A binder for this winged helix-turn-helix domain-containing protein from Bacillota faces a mixed surface. Leucine and aromatic side chains invite burial, while charged groups and exposed backbone beside them need polar partners or access to water.

Target sequence: MNQSFSLGDLYIDYDKRIVTVVGKAVHLTPIEYRIIVLLSLNAGTVLTHEFLCRELWGPYAGKSKALRVNVANLRRKIEKNTADPQYILTEMGVGYRMLEEI

Starting minibinder, 82 residues: MPSPAERRRERRRRRLMRRFLRAATAYAQKNPEAFGLFAMYQVLLQMSDEELEELARAAADEPELEEMIYRVLLRMARARAQ

Backbone model:
């Protein structure tokens, strides 16, 4: 059984580490991939900036501006319009959330 | 080719894995020393349907559900790392 995530046109194959949007493969850096995995595994739940940084860079990393840059880069690769995102929402002052299919 | 019954089992399995991962994540977000979500996800992938159902039964009456799930998954992740 293949482990995967689907939301609208976004598809993630966790076994092969493949991400597609509208059926086309999207190249993600290792950090970008880890972000989309953390968010998609917890779709619907706000993941805090601090929690994401700990999971990405360890318990002593603290807050990092690298997270915001990496999320911005990830959005440019998967969102049709970054001003009206369909997959990854910013929860101002808190963190990020992957949407669930309604 | 999976049968309808096999598809129902797989959907149930996925729902349980998601429920347990979300519970462990909720605990981890509240506790700065907690981490290891990728390892816990790997444990869930390797658990049998019977093990998942046992955990679901244990969780039914647990007053500290999120912490219990987190600790069970962390313990299993550590055991598999050896």
């Amino acid at each position: 059984m293949n482990q995967s995530f689907s939301l609208g046109d976004l598809y993630i194959d966790y076994d092969k580490r493949i991400v597609t949007v509208v059926g086309k493969a999207v190249h993600l850096t290792p950090i970008e991939y880890r972000i989309i995995v953390l968010l998609s595994l917890n779709a619907g739940t706000v993941l805090t900036h601090e929690f994401l940084c700990r999971e990405l860079w360890g318990p002593y990393a603290g807050k990092s501006k690298a997270l915001r840059v990496n999320v911005a880069n990830l959005r440019r690769k998967i969102e049709k319009n970054t001003a009206d995102p369909q997959y990854i929402l910013t929860e101002m002052g808190v963190g990020y959330r992957m949407l669930e299919e309604i | 080719m999976p049968s309808p019954a096999e598809r129902r089992r797989e959907r149930r399995r996925r729902r349980l894995m998601r429920r347990f991962l979300r519970a462990a994540t909720a605990y981890a977000q509240k506790n700065p020393e907690a981490f290891g979500l990728f390892a816990m996800y790997q444990v869930l992938l390797q658990m049998s349907d019977e093990e998942l159902e046992e955990l679901a039964r244990a969780a039914a009456d647990e007053p500290e559900l999120e912490e219990m799930i987190y600790r069970v998954l962390l313990r299993m992740a550590r055991a598999r790392a050896q």

Every structure here, and every gain, loss or lack of change in binding, is a computed estimate rather than a measurement. Each candidate is made from, and compared with, the reference: the best design so far, initially the starting sequence. Substitutions are always in the binder.

R14->Q with P32->G is predicted to diminish binding sharply. No reliable complex emerges, although R14 in helix 1 only grazes target M1 in the reference, and loop residue P32 only grazes target R54. Replacing rigid proline with glycine may loosen the loop between the binding helices.

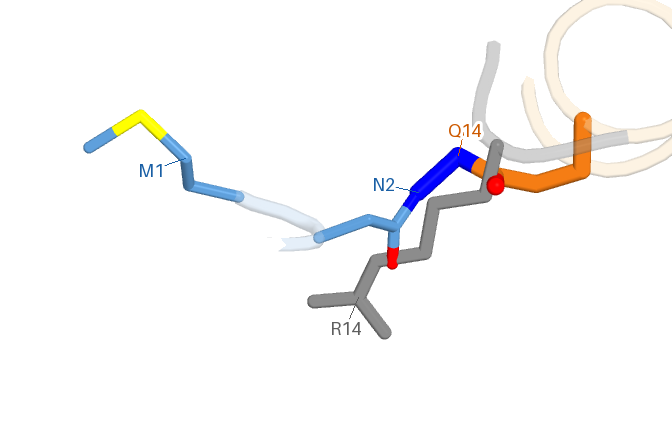
R14->Q near target M1 and N2, with the old side chain gray, the new one orange and target residues blue. These views use one predicted model apiece and draw its polar contacts as dashes; the text goes by what most predictions agree on, which may be fewer bonds.

Combining A34->I, L37->I and F38->Q also greatly diminishes predicted binding, leaving the placement uncertain. Loop residue A34 has no steady partner, but in helix 2, L37 rests on target L38 and F51, and F38 on target R34, V37 and L38. Polar glutamine probably suits this oily patch poorly.

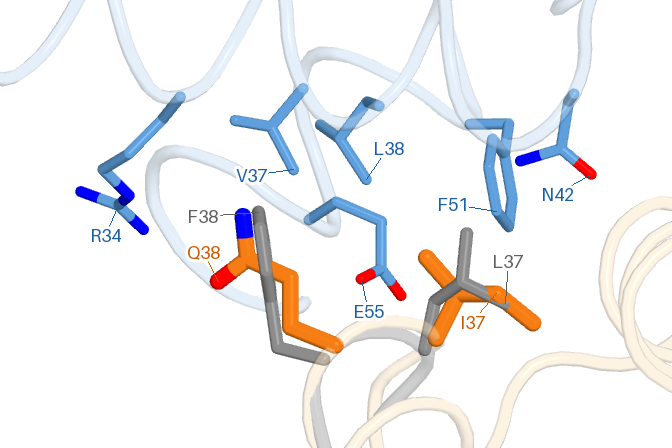
L37->I and F38->Q amid target R34, V37, L38, N42, F51 and E55.

For E10->R with Q29->E, both in helix 1, the prediction is much diminished binding and no dependable pose. E10 lies against target M1, while Q29 hydrogen-bonds to the backbone of target V46 and T48. Glutamate lacks glutamine's side-chain donor and could strand a charge there.

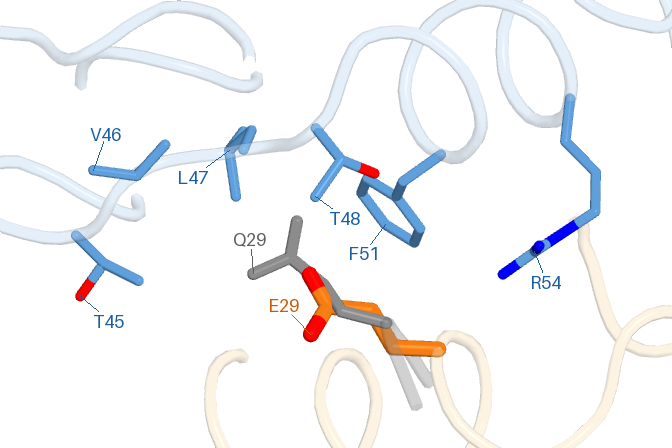
Q29->E beside target V46, L47, T48 and F51.

A28->G with D61->N is predicted to boost binding, and this candidate becomes the reference. Position 28 in helix 1 keeps its backbone hydrogen bond to target R54, and position 61 in helix 3 has no steady contact either way. Binder R18 gains a salt bridge to target E100 and binder F35 settles against target R54, perhaps because glycine permits a closer fit.

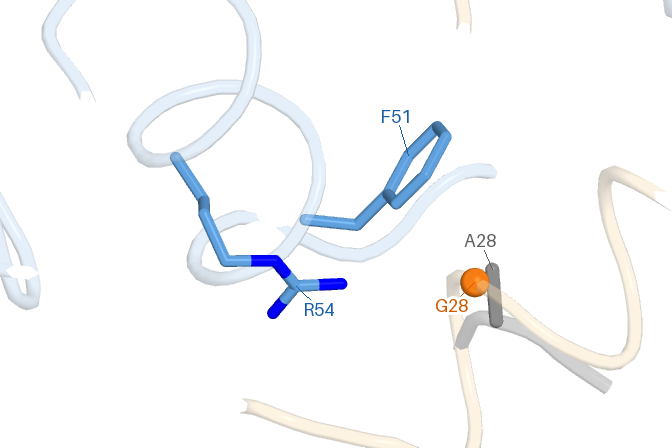
A28->G next to target F51 and R54.

Introducing L21->E and G28->E in helix 1 is expected to diminish binding severely, with no credible docking. L21 covers target L41 and N42, and G28 approaches target R54. The glutamates plausibly bury a charge at the first position and crowd the second.

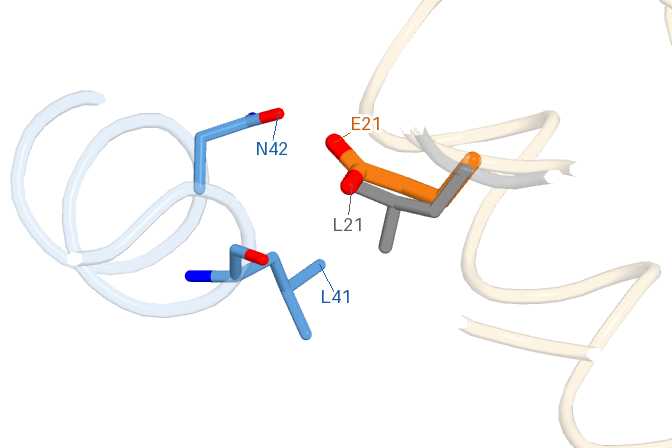
L21->E, overlaid on the reference pose, by target L41 and N42.

L16->A with L45->Q likewise gives a steep predicted drop and an unresolved complex. L16 in helix 1 has no steady target partner, though it may support the fold. L45 in helix 2 sits on target Y14 and L41, where glutamine would offer less hydrophobic cover.

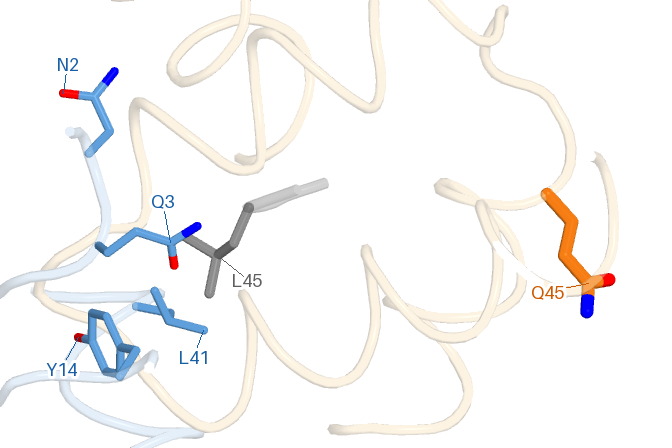
L45->Q, overlaid on the reference pose, near target Q3, Y14 and L41.

Together, E33->L, A34->S and F38->I boost predicted binding, and all three enter the reference. In the loop, previously idle position 33 now meets target Y60, and S34 adds a side-chain hydrogen bond to target R54 alongside the backbone one. I38 retains phenylalanine's packing against target R34, V37 and L38, suggesting that a ring is unnecessary. Their individual contributions are unresolved.

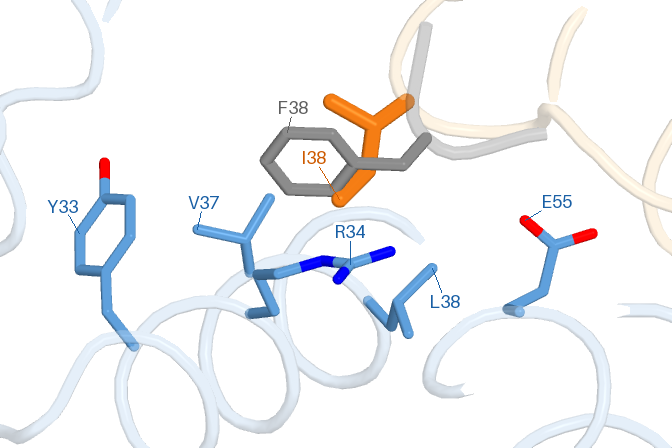
F38->I facing target R34, V37 and L38.

R14->Q with E62->S leaves predicted binding essentially unchanged, so the reference stays. Q14 rests on target N2, which arginine only brushes, loop position 62 remains without a partner, and the bridge from binder R18 to target E100 disappears. This tolerance points to P32->G as the likelier cause of the first candidate's decline, although the backgrounds differ.

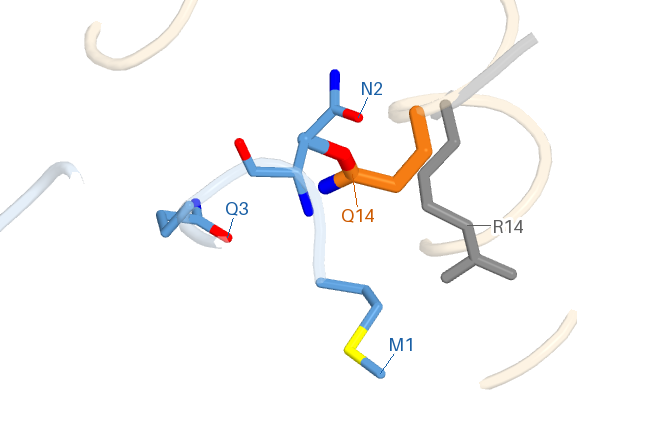
R14->Q near target M1, N2 and Q3.

The set S34->P, L45->P and Q46->R is predicted to diminish binding heavily. P34 loses serine's bonds to target R54, and binder L33 leaves target Y60. Positions 45 and 46 have little or no target contact before or after, but proline, lacking a backbone NH, may disrupt helix 2.

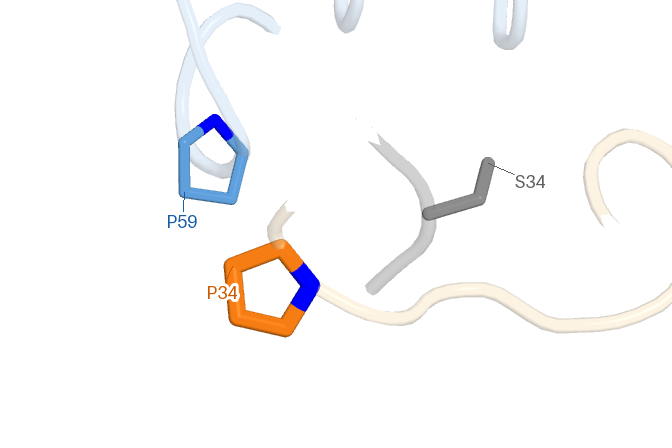
S34->P near target P59, with the reference binder overlaid on the new pose.

A large predicted loss of binding follows S34->A with L37->E. A34 keeps only the backbone bond to target R54. E37 still lies on target L38 and F51 and even adds a hydrogen bond to target N42, but this probably cannot repay placing a carboxylate against hydrophobic residues and acidic target E55.

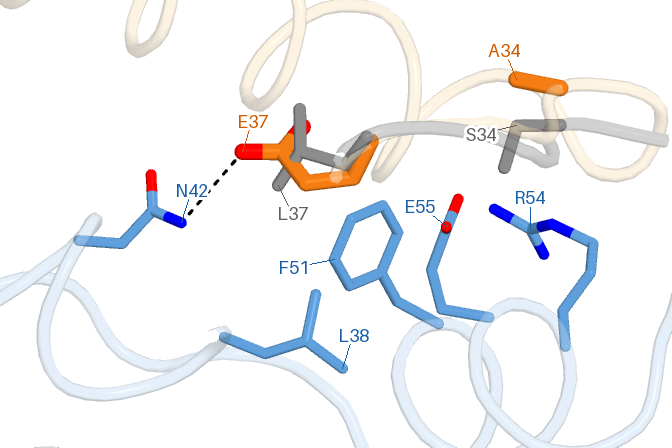
L37->E and S34->A by target L38, N42, F51, R54 and E55.

Restoring two alanines, G28->A and S34->A, diminishes predicted binding. The methyl of A28 reaches target F51, but the serine side-chain bond to target R54 goes, and binder F35 loses touch with target G58. Extra packing does not ensure a gain, though either substitution could be responsible.

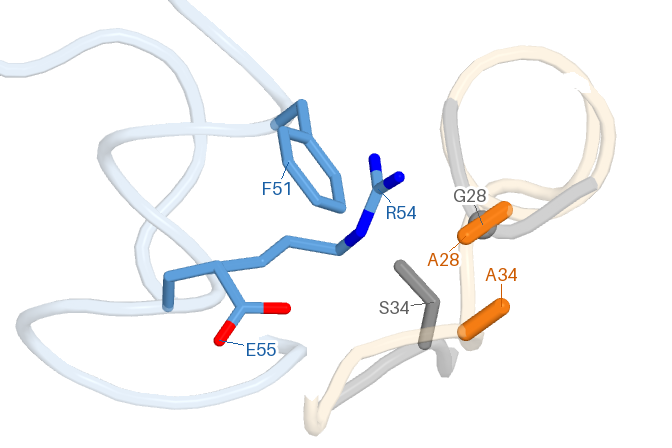
S34->A and G28->A near target F51, R54 and E55.

With Q29->H and I38->H, binding is predicted to fall steeply. H29 preserves the hydrogen bond to the backbone of target T48 but drops the one to V46. H38 merely skims target V37 and E55, giving up isoleucine's packing. Histidine appears to reproduce neither the amide's bonding nor the aliphatic fit.

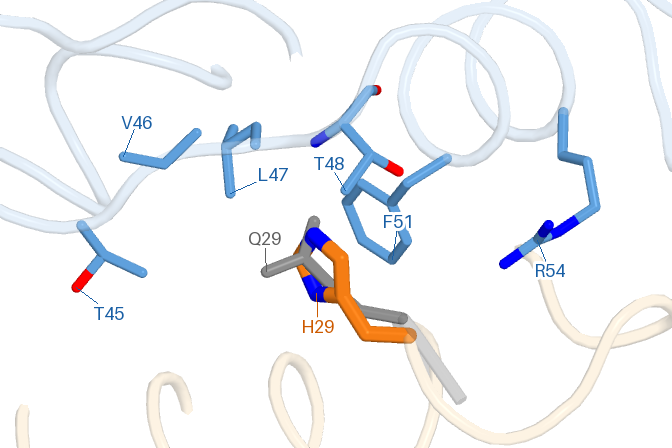
Q29->H against target V46, L47, T48 and F51.

P32->S with L45->I is expected to diminish binding greatly. S32 gains a backbone bond to target R54 and I45 meets target Q3 more fully, but binder G28 and N31 lose their bonds to R54, and binder L33 parts from target Y60. As with glycine at 32, removing proline may unsettle the loop.

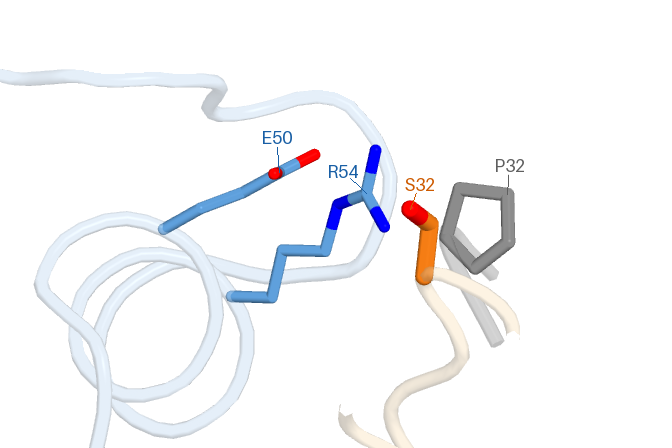
P32->S near target E50 and R54.

Pairing R22->Q with Y41->D strongly diminishes predicted binding and yields no trustworthy arrangement. R22 in helix 1 hydrogen-bonds to the backbone of target A43, and Y41 in helix 2 covers target L41. Glutamine may fall short of that backbone, while aspartate replaces a broad ring with a small charged group.

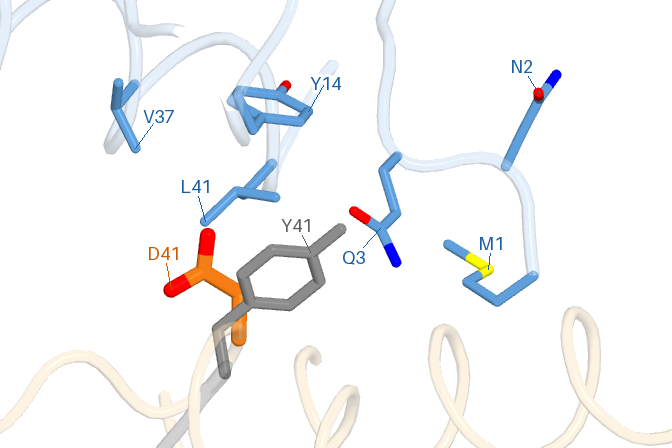
Y41->D, overlaid on the reference pose, near target Y14, V37 and L41.

The loop substitutions S34->F and F35->G are predicted to diminish binding. F34 finds no steady partner in place of serine's bonds to target R54. G35 only brushes target E55, whereas F35 spans target R54, E55, G58 and P59. Moving the ring back one position apparently does not preserve its role.

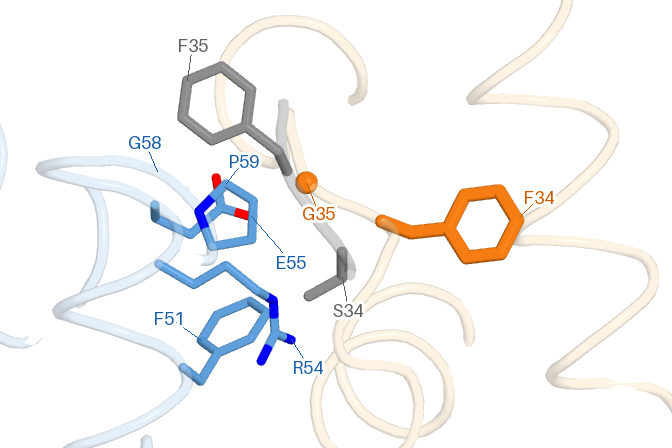
F35->G and S34->F near target R54, E55, G58 and P59.

Predicted binding drops sharply with R13->L and Q29->I, and no convincing complex forms. R13 in helix 1 is marginal, just reaching target M1. The likelier cause is I29, whose side chain cannot hydrogen-bond to the backbone of target V46 or T48.

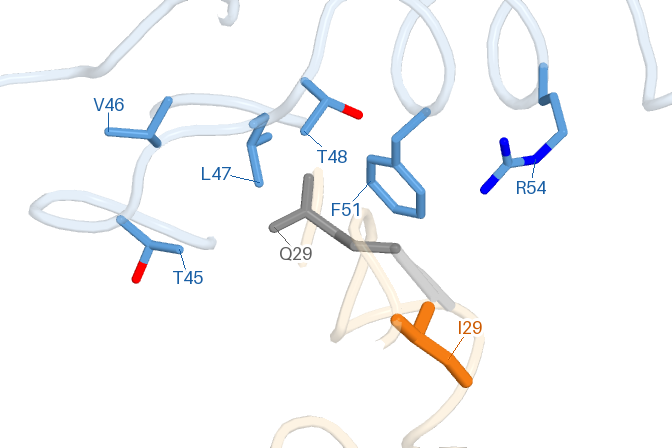
Q29->I, overlaid on the reference pose, beside target V46, L47, T48 and F51.

M17->K with L21->I, both in helix 1, is predicted to boost binding, and both are carried forward. K17 gives up methionine's faint contact with target M1, and I21 stays on target L41. Binder Y41 gains a hydrogen bond to target N42 and binder L45 meets target Y14, while binder L37 and I38 each shed some packing. A subtle repacking is plausible, but the contacts do not clearly explain the gain.

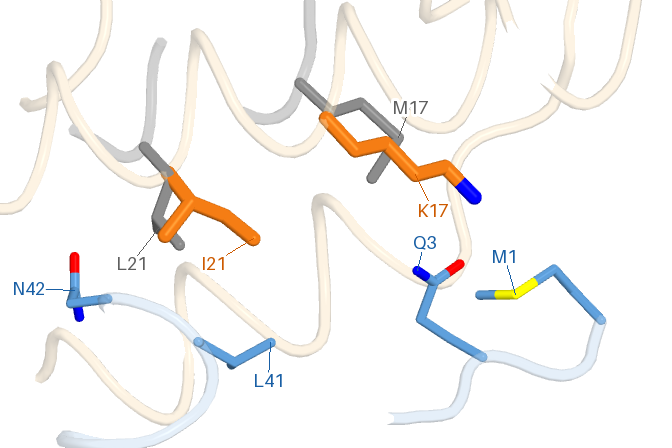
L21->I and M17->K near target M1, Q3, L41 and N42.

This candidate is the best overall, with a confidently modelled interface and far stronger predicted binding than the start. It carries M17->K, L21->I, A28->G, E33->L, A34->S, F38->I and D61->N.

Final sequence: MPSPAERRRERRRRRLKRRFIRAATAYGQKNPLSFGLIAMYQVLLQMSDEELEELARAAANEPELEEMIYRVLLRMARARAQ

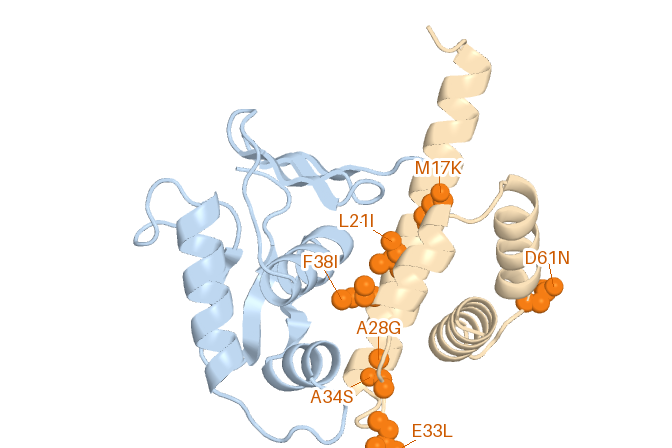
The final complex, with the target pale blue, the binder pale orange and side chains differing from the start as orange spheres.

The predictions favor hydrophobic cover over target L38, L41, F51 and Y14, supplied by binder I21, L37, I38, Y41 and L45. Polar anchors complete the interface: binder Q29 to the backbone of target V46 and T48, binder R22 to that of target A43, and binder T25 and Y41 to target N42. Around target R54, they favor a binder with glycine at 28, proline at 32, a small hydroxyl at 34 and an aromatic ring at 35, with leucine at 33 reaching target Y60.

They disfavor acidic or polar replacements at the hydrophobic positions, replacing Q29, removing P32 and putting proline in helix 2. Because every candidate combines substitutions, these preferences for individual positions remain inferences.